Scientist: The target is an isochorismatase-like domain-containing protein from Candidatus Methanomassiliicoccus intestinalis: MIDIPDKNERKLALVVVDVQKKFSVDVPFERQIENINRAARMFREADRPVIFVKYLGNSHGHPDMGPEGDEYFEGIVTDSSDITVYKRHMNSFRETELADVIKKSGCDNILIAGMITQYCVMSTYFAAFDNGLIPFLMEDAIISNDEKMNTAAEQLCKTYNFEEVKENLEKVKI

The starting binder is a nanobody: QVQLQESGGGLVQAGGSLRLSCAASGSTIENSIVGWYRQAPGKQREFVAISFLEYQYYAGSVKGRFTISRDNAKNTVYLQMNSLEPEDTAVYYCNVRQQKKDYWGQGTQVTVSA

Folding the sequences together gives this model.
């Protein structure tokens, strides 16, 4: 019914969800931040969209840190070519321009990274189908306070590792 | 291979309730992502409800009215639909994601009359 495109036809955009200070967790996630930065650099170098989704809604049970909490983690590297989409719900597509931005960029598939796995990441993953987009998770680039959530998501969902990303960016033209 | 058989669709008046069932065979669904999607005529398929581990996710339009559940012993997924509206009219599809593959049922029609 919903057909997954052949891997040589997947016009991927990178979507980085909610890498903001207010969502910090007590589990180390520096490796995931490094992997997010690496993926973003690869996409930029291939002239592919890098989209950061920034949550400006309520705190989802996290302490209110004021405006500083909305800022990205200091380890996150951004570029002027990056696109920012603001959201107020866990689902990154709900009441946002995310789907339009992706499609106007010529993409029909998304690679999702960021946090928190069982909340905004998975909500966005499932909602992609409603928007005519096929989602994938970036391996070792999703963050949760419970690492079993990362493991379960990566075992059950379609994923990309860096070698597969490299192959896509080299072979698939937009 | 997972085979899915949906049941429980039908005609119901607005404000009514309906319970969809999806019996899975060929593999257990206990360690799977399970869910319901729907497609109204002339529209794209949309997500309705999904269960991932102990978490449930709902489309905004159905939150508070629909409840996904599963019975692992019966290898069955359910969708309880309450306070139905004419806008809920669609073919409802069961989905199971297992080992990075999607399995779909054939769909069951739900029609909500004014």
């Amino acid at each position: 019914m919903i057909d997954i495109p052949d891997k040589n036809e997947r016009k991927l955009a990178l979507v980085v969800v909610d890498v903001q200070k207010k969502f910090s967790v007590d589990v180390p996630f520096e490796r995931q931040i490094e992997n997010i930065n690496r993926a973003a650099r690869m996409f930029r170098e291939a002239d592919r969209p890098v989209i950061f989704v920034k949550y400006l809604g309520n705190s989802h049970g996290h302490p209110d840190m004021g405006p500083e909490g909305d800022e990205y983690f200091e380890g996150i590297v951004t570029d002027s070519s990056d696109i920012t989409v603001y959201k107020r719900h866990m689902n990154s597509f709900r009441e946002t321009e995310l789907a339009d931005v992706i499609k106007k960029s010529g993409c029909d598939n998304i690679l999702i990274a960021g946090m928190i796995t069982q909340y905004c990441v998975m909500s966005t993953y499932f909602a992609a189908f409603d928007n005519g987009l096929i989602p994938f998770l970036m391996e070792d680039a999703i963050i949760s306070n419970d690492e079993k959530m990362n493991t379960a998501a990566e075992q059950l969902c379609k994923t990309y590792n860096f070698e597969e990303v490299k192959e896509n960016l080299e072979k698939v033209k937009i | 291979q997972v085979q899915l058989q949906e049941s429980g669709g039908g005609l119901v008046q607005a404000g009514g309730s309906l319970r969809l069932s999806c019996a899975a065979s060929g593999s257990t669904i206990e360690n799977s992502i399970v869910g319901w999607y729907r497609q109204a005529p002339g529209k794209q398929r949309e997500f309705v409800a999904i269960s991932f581990l102990e978490y449930q996710y709902y489309a905004g339009s159905v939150k508070g009215r629909f409840t996904i559940s599963r019975d692992n012993a019966k290898n069955t997924v359910y969708l309880q639909m309450n306070s139905l509206e004419p806008e809920d009219t669609a073919v409802y599809y069961c989905n199971v994601r297992q080992q990075k593959k999607d399995y779909w049922g054939q769909g069951t029609q739900v029609t909500v009359s004014a």

Where do they meet?

Colleague: Mostly on target helices, at Q118 to D130 and M149 to L156, with nearby loops and the N-terminus joining in. The nanobody's CDR2 lies against the helices, its CDR3 reaches target E154 to T159, and its framework meets target M1, I2, F129 and D130. Numbering is sequential along each chain, not by an antibody scheme. All structures and changes in binding here are computed, not measured.

Scientist: Round 1 puts I33F/Y55D/K100L into the starting nanobody. What happens?

Colleague: Predicted affinity decreases sharply, and no reliable pose emerges. In the parent, CDR1's I33 touches target F126 and L156, CDR2's Y55 rests on target Q118, Y119 and M149, and CDR3's K100 hydrogen-bonds to target E154, K158 and T159. Leucine cannot make side-chain hydrogen bonds, but any of the three mutations could be responsible.

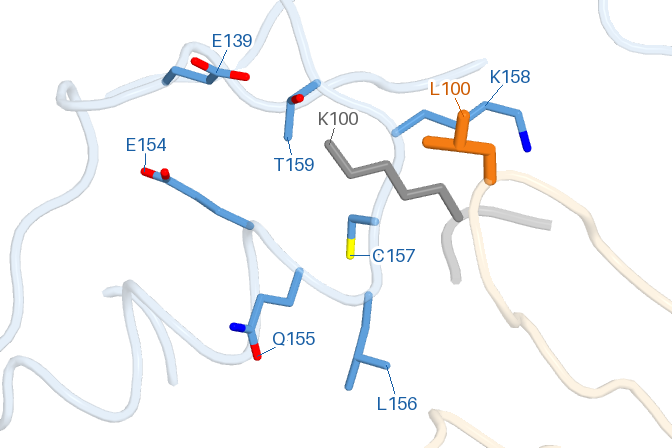
K100L overlaid on the parent's pose near target E154 to T159, with the old side chain gray, the new one orange and target residues blue. Each close-up shows one of several predicted models, with close polar atoms joined by dashes; the description keeps to bonds found in a majority of the models.

Scientist: Round 2 is F52I, in CDR2.

Colleague: Computed binding goes up, making this the parent. The phenylalanine contacts target M122, A152, A153 and L156, while the smaller isoleucine contacts M149 and L156. The pose shifts: binder Y55 gains a hydrogen bond to target D146, and binder E46 leaves the like-charged target D130, though binder I33 and Y37 lose target F126 and F129 respectively. The benefit may come from this repositioning.

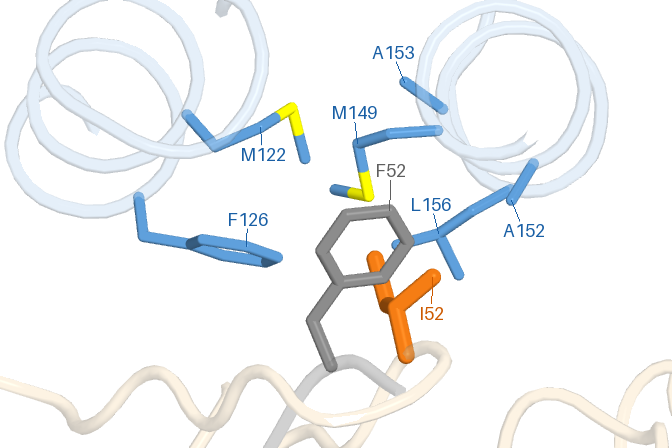
F52I with target M122, M149, A152, A153 and L156.

Scientist: What about L53Q/E54K/Y57L in round 3?

Colleague: It is far inferior by the score, and its placement is uncertain. All three sit in CDR2. The parent's L53 leans on target K148 and M149, and its Y57 hydrogen-bonds to the backbone of target Q118 while touching M122, F126 and M149. E54K should remove a repulsion with target D146, but any benefit is hidden in the combination.

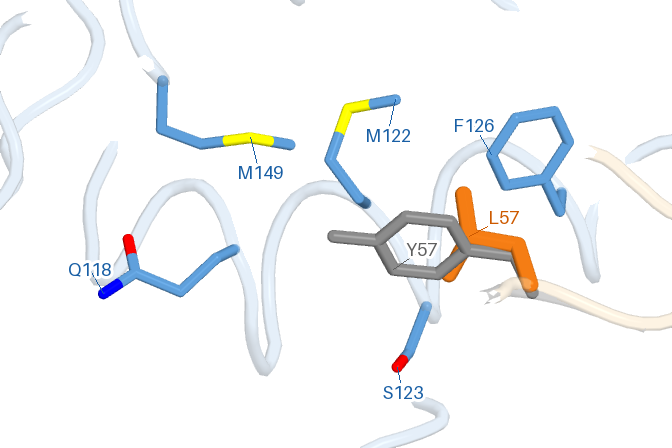
Y57L overlaid on the parent's pose, with target Q118, M122 and F126.

Scientist: Round 4 tries I50Y alone.

Colleague: That is predicted to destabilize the complex greatly. Both side chains at this CDR2 position touch target F126, but the variant loses the contact from binder Y37 to target M1 and the bond from binder Y55 to target D146. Perhaps the bulky, rigid ring nudges the nanobody out of place.

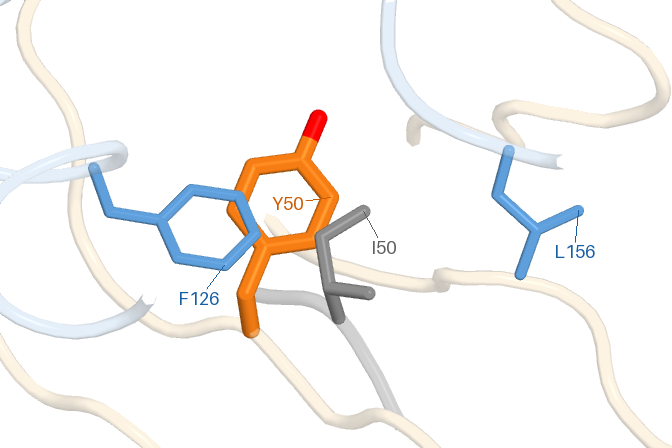
I50Y beside target F126 and L156.

Scientist: And Y57V in round 5?

Colleague: Computed binding drops steeply, with no dependable pose. Valine is hydrophobic but short, and it has no hydroxyl. This single mutation suggests that the tyrosine's reach toward target M122 and F126, its bond to the Q118 backbone, or both, help anchor the nanobody.

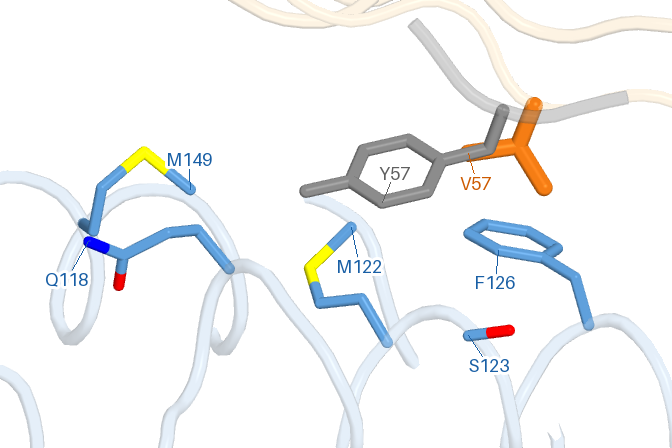
Y57V with target Q118, M122, S123 and F126.

Scientist: Round 6 combines I52F/Y57E/R97I.

Colleague: Predicted affinity decreases a great deal, and the pose is unresolved. Binder position 52 regains its original ring, while 57 takes a negative charge where the parent meets a largely nonpolar patch. CDR3 loses R97, which bonds to the backbone of target Q155 and touches L156. Y57E is a plausible culprit, though it isn't isolated.

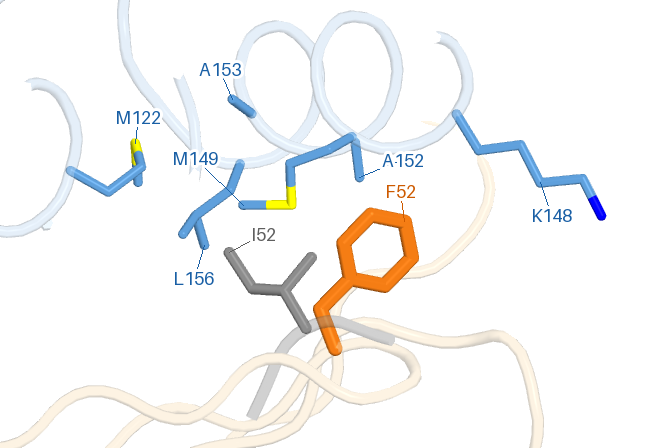
I52F overlaid on the parent's pose, with target M122, M149, A152 and L156.

Scientist: How does I52S/E54S/Y57D do in round 7?

Colleague: By the score it is greatly inferior, with no trustworthy pose. Small polar residues replace the binder's I52, which touches target M149 and L156, and its Y57. They probably cover that hydrophobic surface poorly, whatever is gained by removing the binder's charge near target D146.

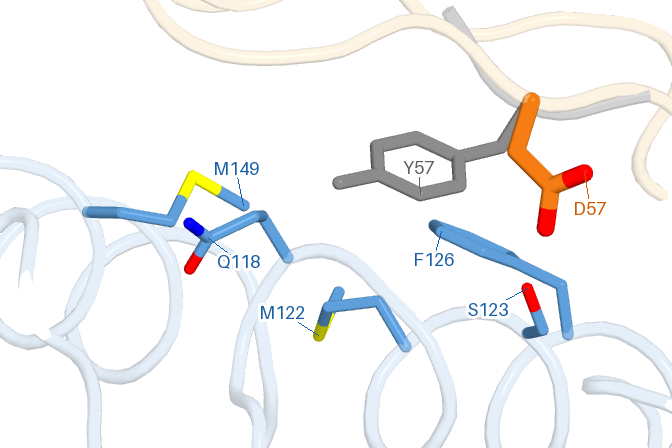
Y57D overlaid on the parent's pose, with target Q118, M122 and F126.

Scientist: Round 8 is just I52T.

Colleague: Computed binding goes far down, and the nanobody finds no clear placement. Threonine is branched like isoleucine, but smaller and polar. The likely lesson is that target M149 and L156 need a sizeable nonpolar partner here, which isoleucine and phenylalanine both supply.

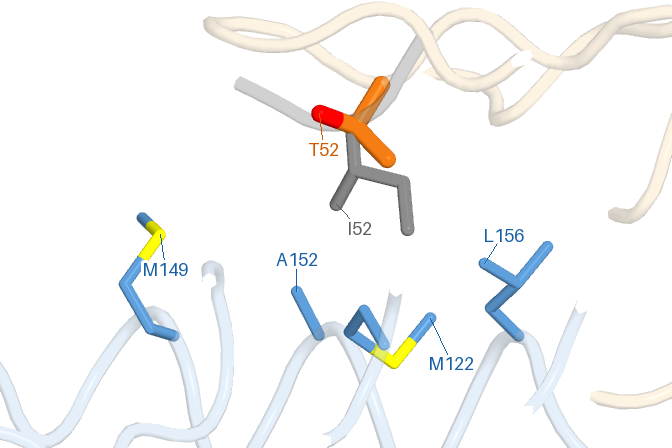
I52T with target M122, M149, A152 and L156.

Scientist: Round 9 brings L53R/Y57R.

Colleague: The pair is predicted to destabilize the complex severely, leaving no credible pose. Arginine at binder position 53 could be repelled by target K148, and at 57 it puts a charge where the tyrosine meets target M122 and F126. This round cannot separate the two effects.

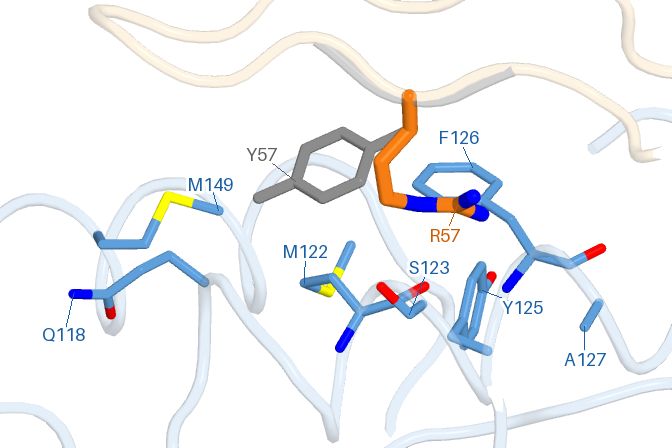
Y57R overlaid on the parent's pose, with target Q118, M122 and F126.

Scientist: What comes of I50P/Y55I/R97V in round 10?

Colleague: A large decrease in predicted affinity, without a settled pose. Proline may distort the binder strand facing target F126. Isoleucine cannot reproduce binder Y55's hydrogen bond to target D146, nor valine the side-chain bonding of binder R97. Their individual costs are unknown.

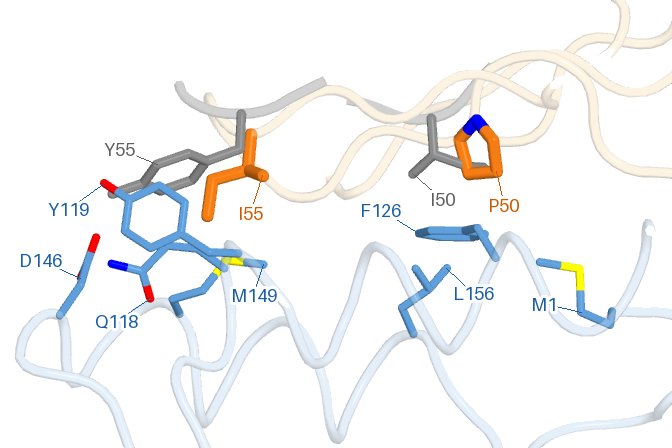
Y55I and I50P overlaid on the parent's pose, with target Q118, F126, D146 and M149.

Scientist: Round 11 is Y55N/Y57M/A59G.

Colleague: It is much inferior by the score, and its pose is doubtful. Binder A59 only grazes target D130, so I suspect the loss of both CDR2 rings, which meet target Q118 and M149. Glycine could also loosen the backbone, however.

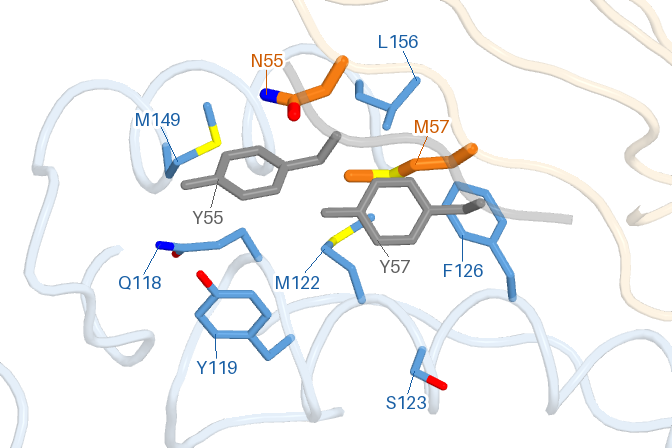
Y57M and Y55N with target Q118, Y119, M122, F126 and M149.

Scientist: And N31L/Y57F/R97I in round 12?

Colleague: Computed binding goes down heavily, with no convincing pose. N31, in CDR1, has no lasting target contact in the parent. Phenylalanine keeps the ring at binder position 57 but drops the hydroxyl, which hints that the bond to target Q118 matters. The two accompanying mutations leave that unproven.

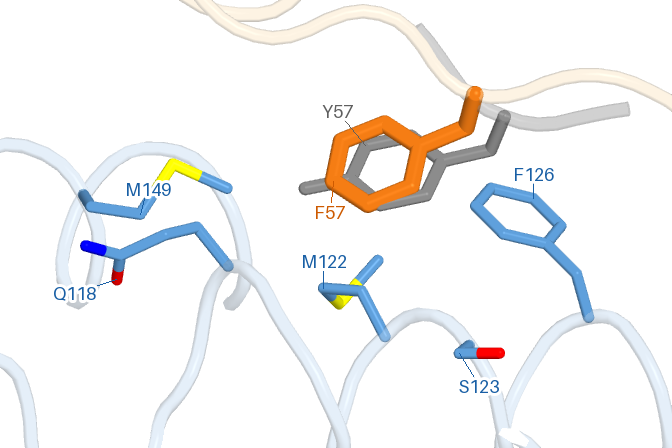
Y57F with target Q118, M122, S123 and F126.

Scientist: Round 13 takes Y57R by itself.

Colleague: Predicted affinity falls sharply, and no firm pose remains. Arginine is long and can donate hydrogen bonds, yet it doesn't substitute for tyrosine, probably because target M122 and F126 favor an uncharged ring. This mutation alone could account for round 9.

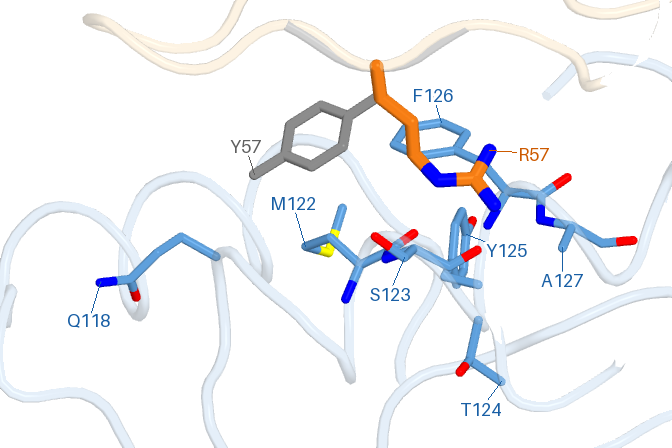
Y57R overlaid on the parent's pose, with target Q118, M122, S123 and F126.

Scientist: Round 14 tries I52L/Y57E/R97P.

Colleague: It is predicted to destabilize the complex strongly, and the placement is unreliable. Leucine is a mild change opposite target M149 and L156, but glutamate again replaces binder Y57, and proline may bend CDR3. We learn little about leucine itself.

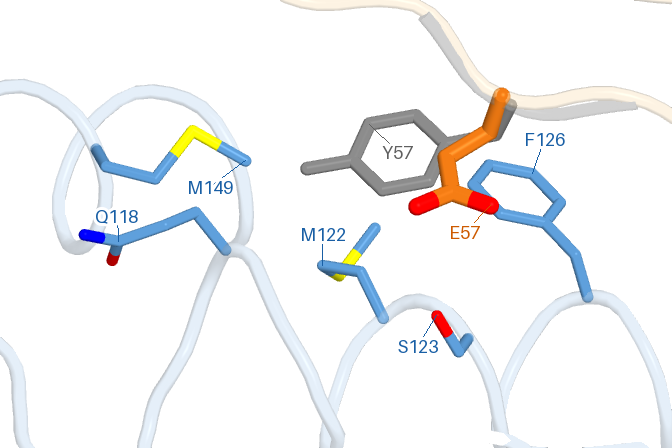
Y57E overlaid on the parent's pose, with target Q118, M122 and F126.

Scientist: What about I52F/L53F/R97I in round 15?

Colleague: Predicted affinity increases, and this becomes the parent. The pose shifts, and binder F52 now contacts target M122, A152 and A153 as well as M149 and L156. Binder F53 rests on target M149 and A152. Binder I97 gives up the bond to target Q155 and only brushes L156. Elsewhere, binder I33 regains target F126, Y57 reaches target S123 and K100 bonds to the backbone of target E154. The losses include binder Y55's bond to target D146 and F47's contact with target F126.

The neighboring rings may cover the helix better together, though no mutation earns individual credit. Round 6 shares I52F/R97I, so its result probably reflects Y57E, the absence of L53F, or both.

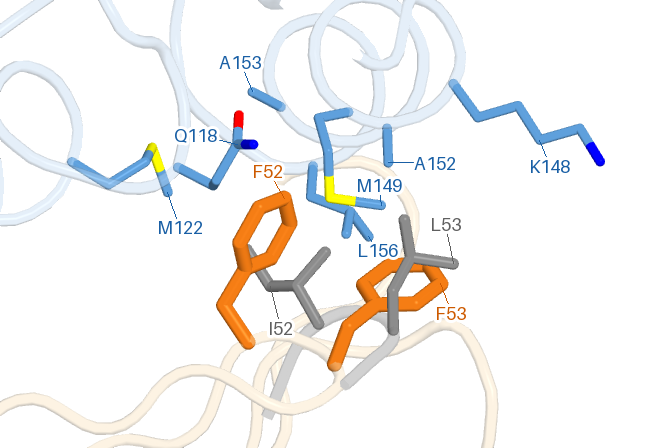
I52F and L53F with target M122, M149, A152, A153 and L156.

Scientist: Round 16 is E30S/I50M.

Colleague: It is superior by the score and takes over as the parent. Binder position 30, in CDR1, makes no stable contact before or after. Binder M50 still touches target F126, while framework F47 regains that residue and Y37 gains target I2. Flexible methionine may fit where tyrosine seems awkward, but E30S could contribute too.

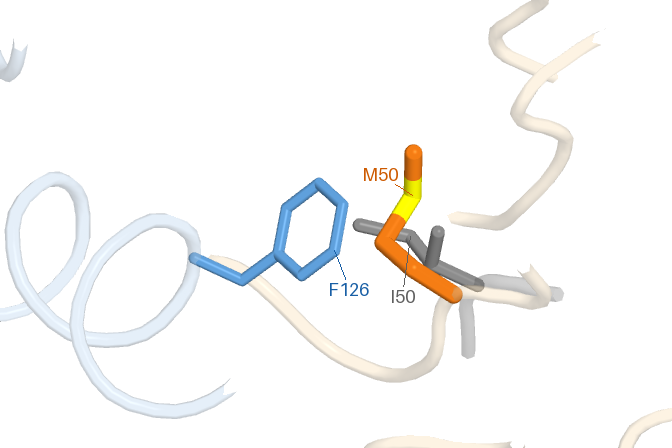
I50M beside target F126.

Scientist: And F53Y/Y55W in round 17?

Colleague: Computed binding goes down a long way, with no well-defined pose. The parent's F53 touches target M149 and A152, and its Y55 touches target Q118, Y119 and M149. The added hydroxyl or the larger ring may fit poorly, so aromatic character alone seems insufficient.

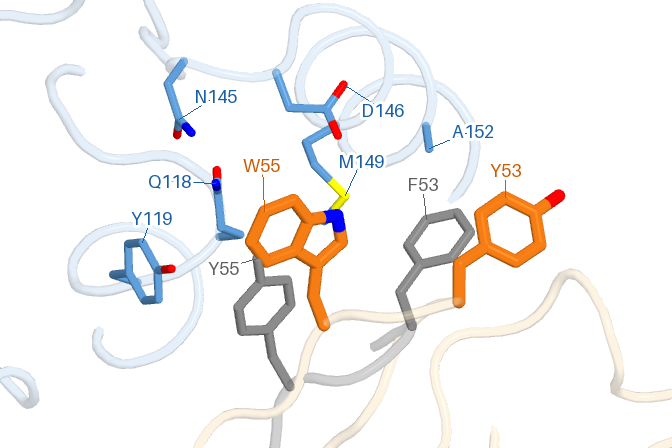
Y55W and F53Y with target Q118, Y119, M149 and A152.

Scientist: Which design is best overall?

Colleague: The one from round 16, carrying E30S/I50M/L53F/R97I, with position 52 back at phenylalanine. It is far superior to the start by the score, and its predicted interface is confident: QVQLQESGGGLVQAGGSLRLSCAASGSTISNSIVGWYRQAPGKQREFVAMSFFEYQYYAGSVKGRFTISRDNAKNTVYLQMNSLEPEDTAVYYCNVIQQKKDYWGQGTQVTVSA

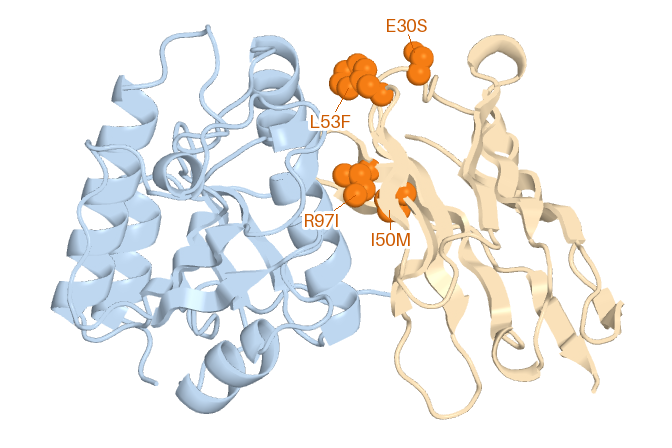
The final complex, with the target pale blue, the binder pale orange and side chains that differ from the start as orange spheres.

Scientist: So what does this target want from a binder?

Colleague: The predictions favor a hydrophobic, aromatic CDR2. Keep binder Y57, which bonds to the backbone of target Q118 and lies against M122, S123 and F126. Every variant replacing it has far lower predicted affinity, although only valine and arginine are tested alone. Binder position 52 favors a large nonpolar residue facing target M149 and L156, with phenylalanine in the best design and F53 beside it. At binder position 50, isoleucine or methionine suits target F126.

Binder Y55, against target Q118, Y119 and M149, and K100, bonding along target E154 to T159, also look worth keeping, though both are changed only in combinations. The framework contacts with target M1, I2, F126, F129 and D130 complete the interface. The predictions argue against tyrosine at binder position 50, a small polar residue at 52, a short or charged one at 57, and the F53Y/Y55W pair.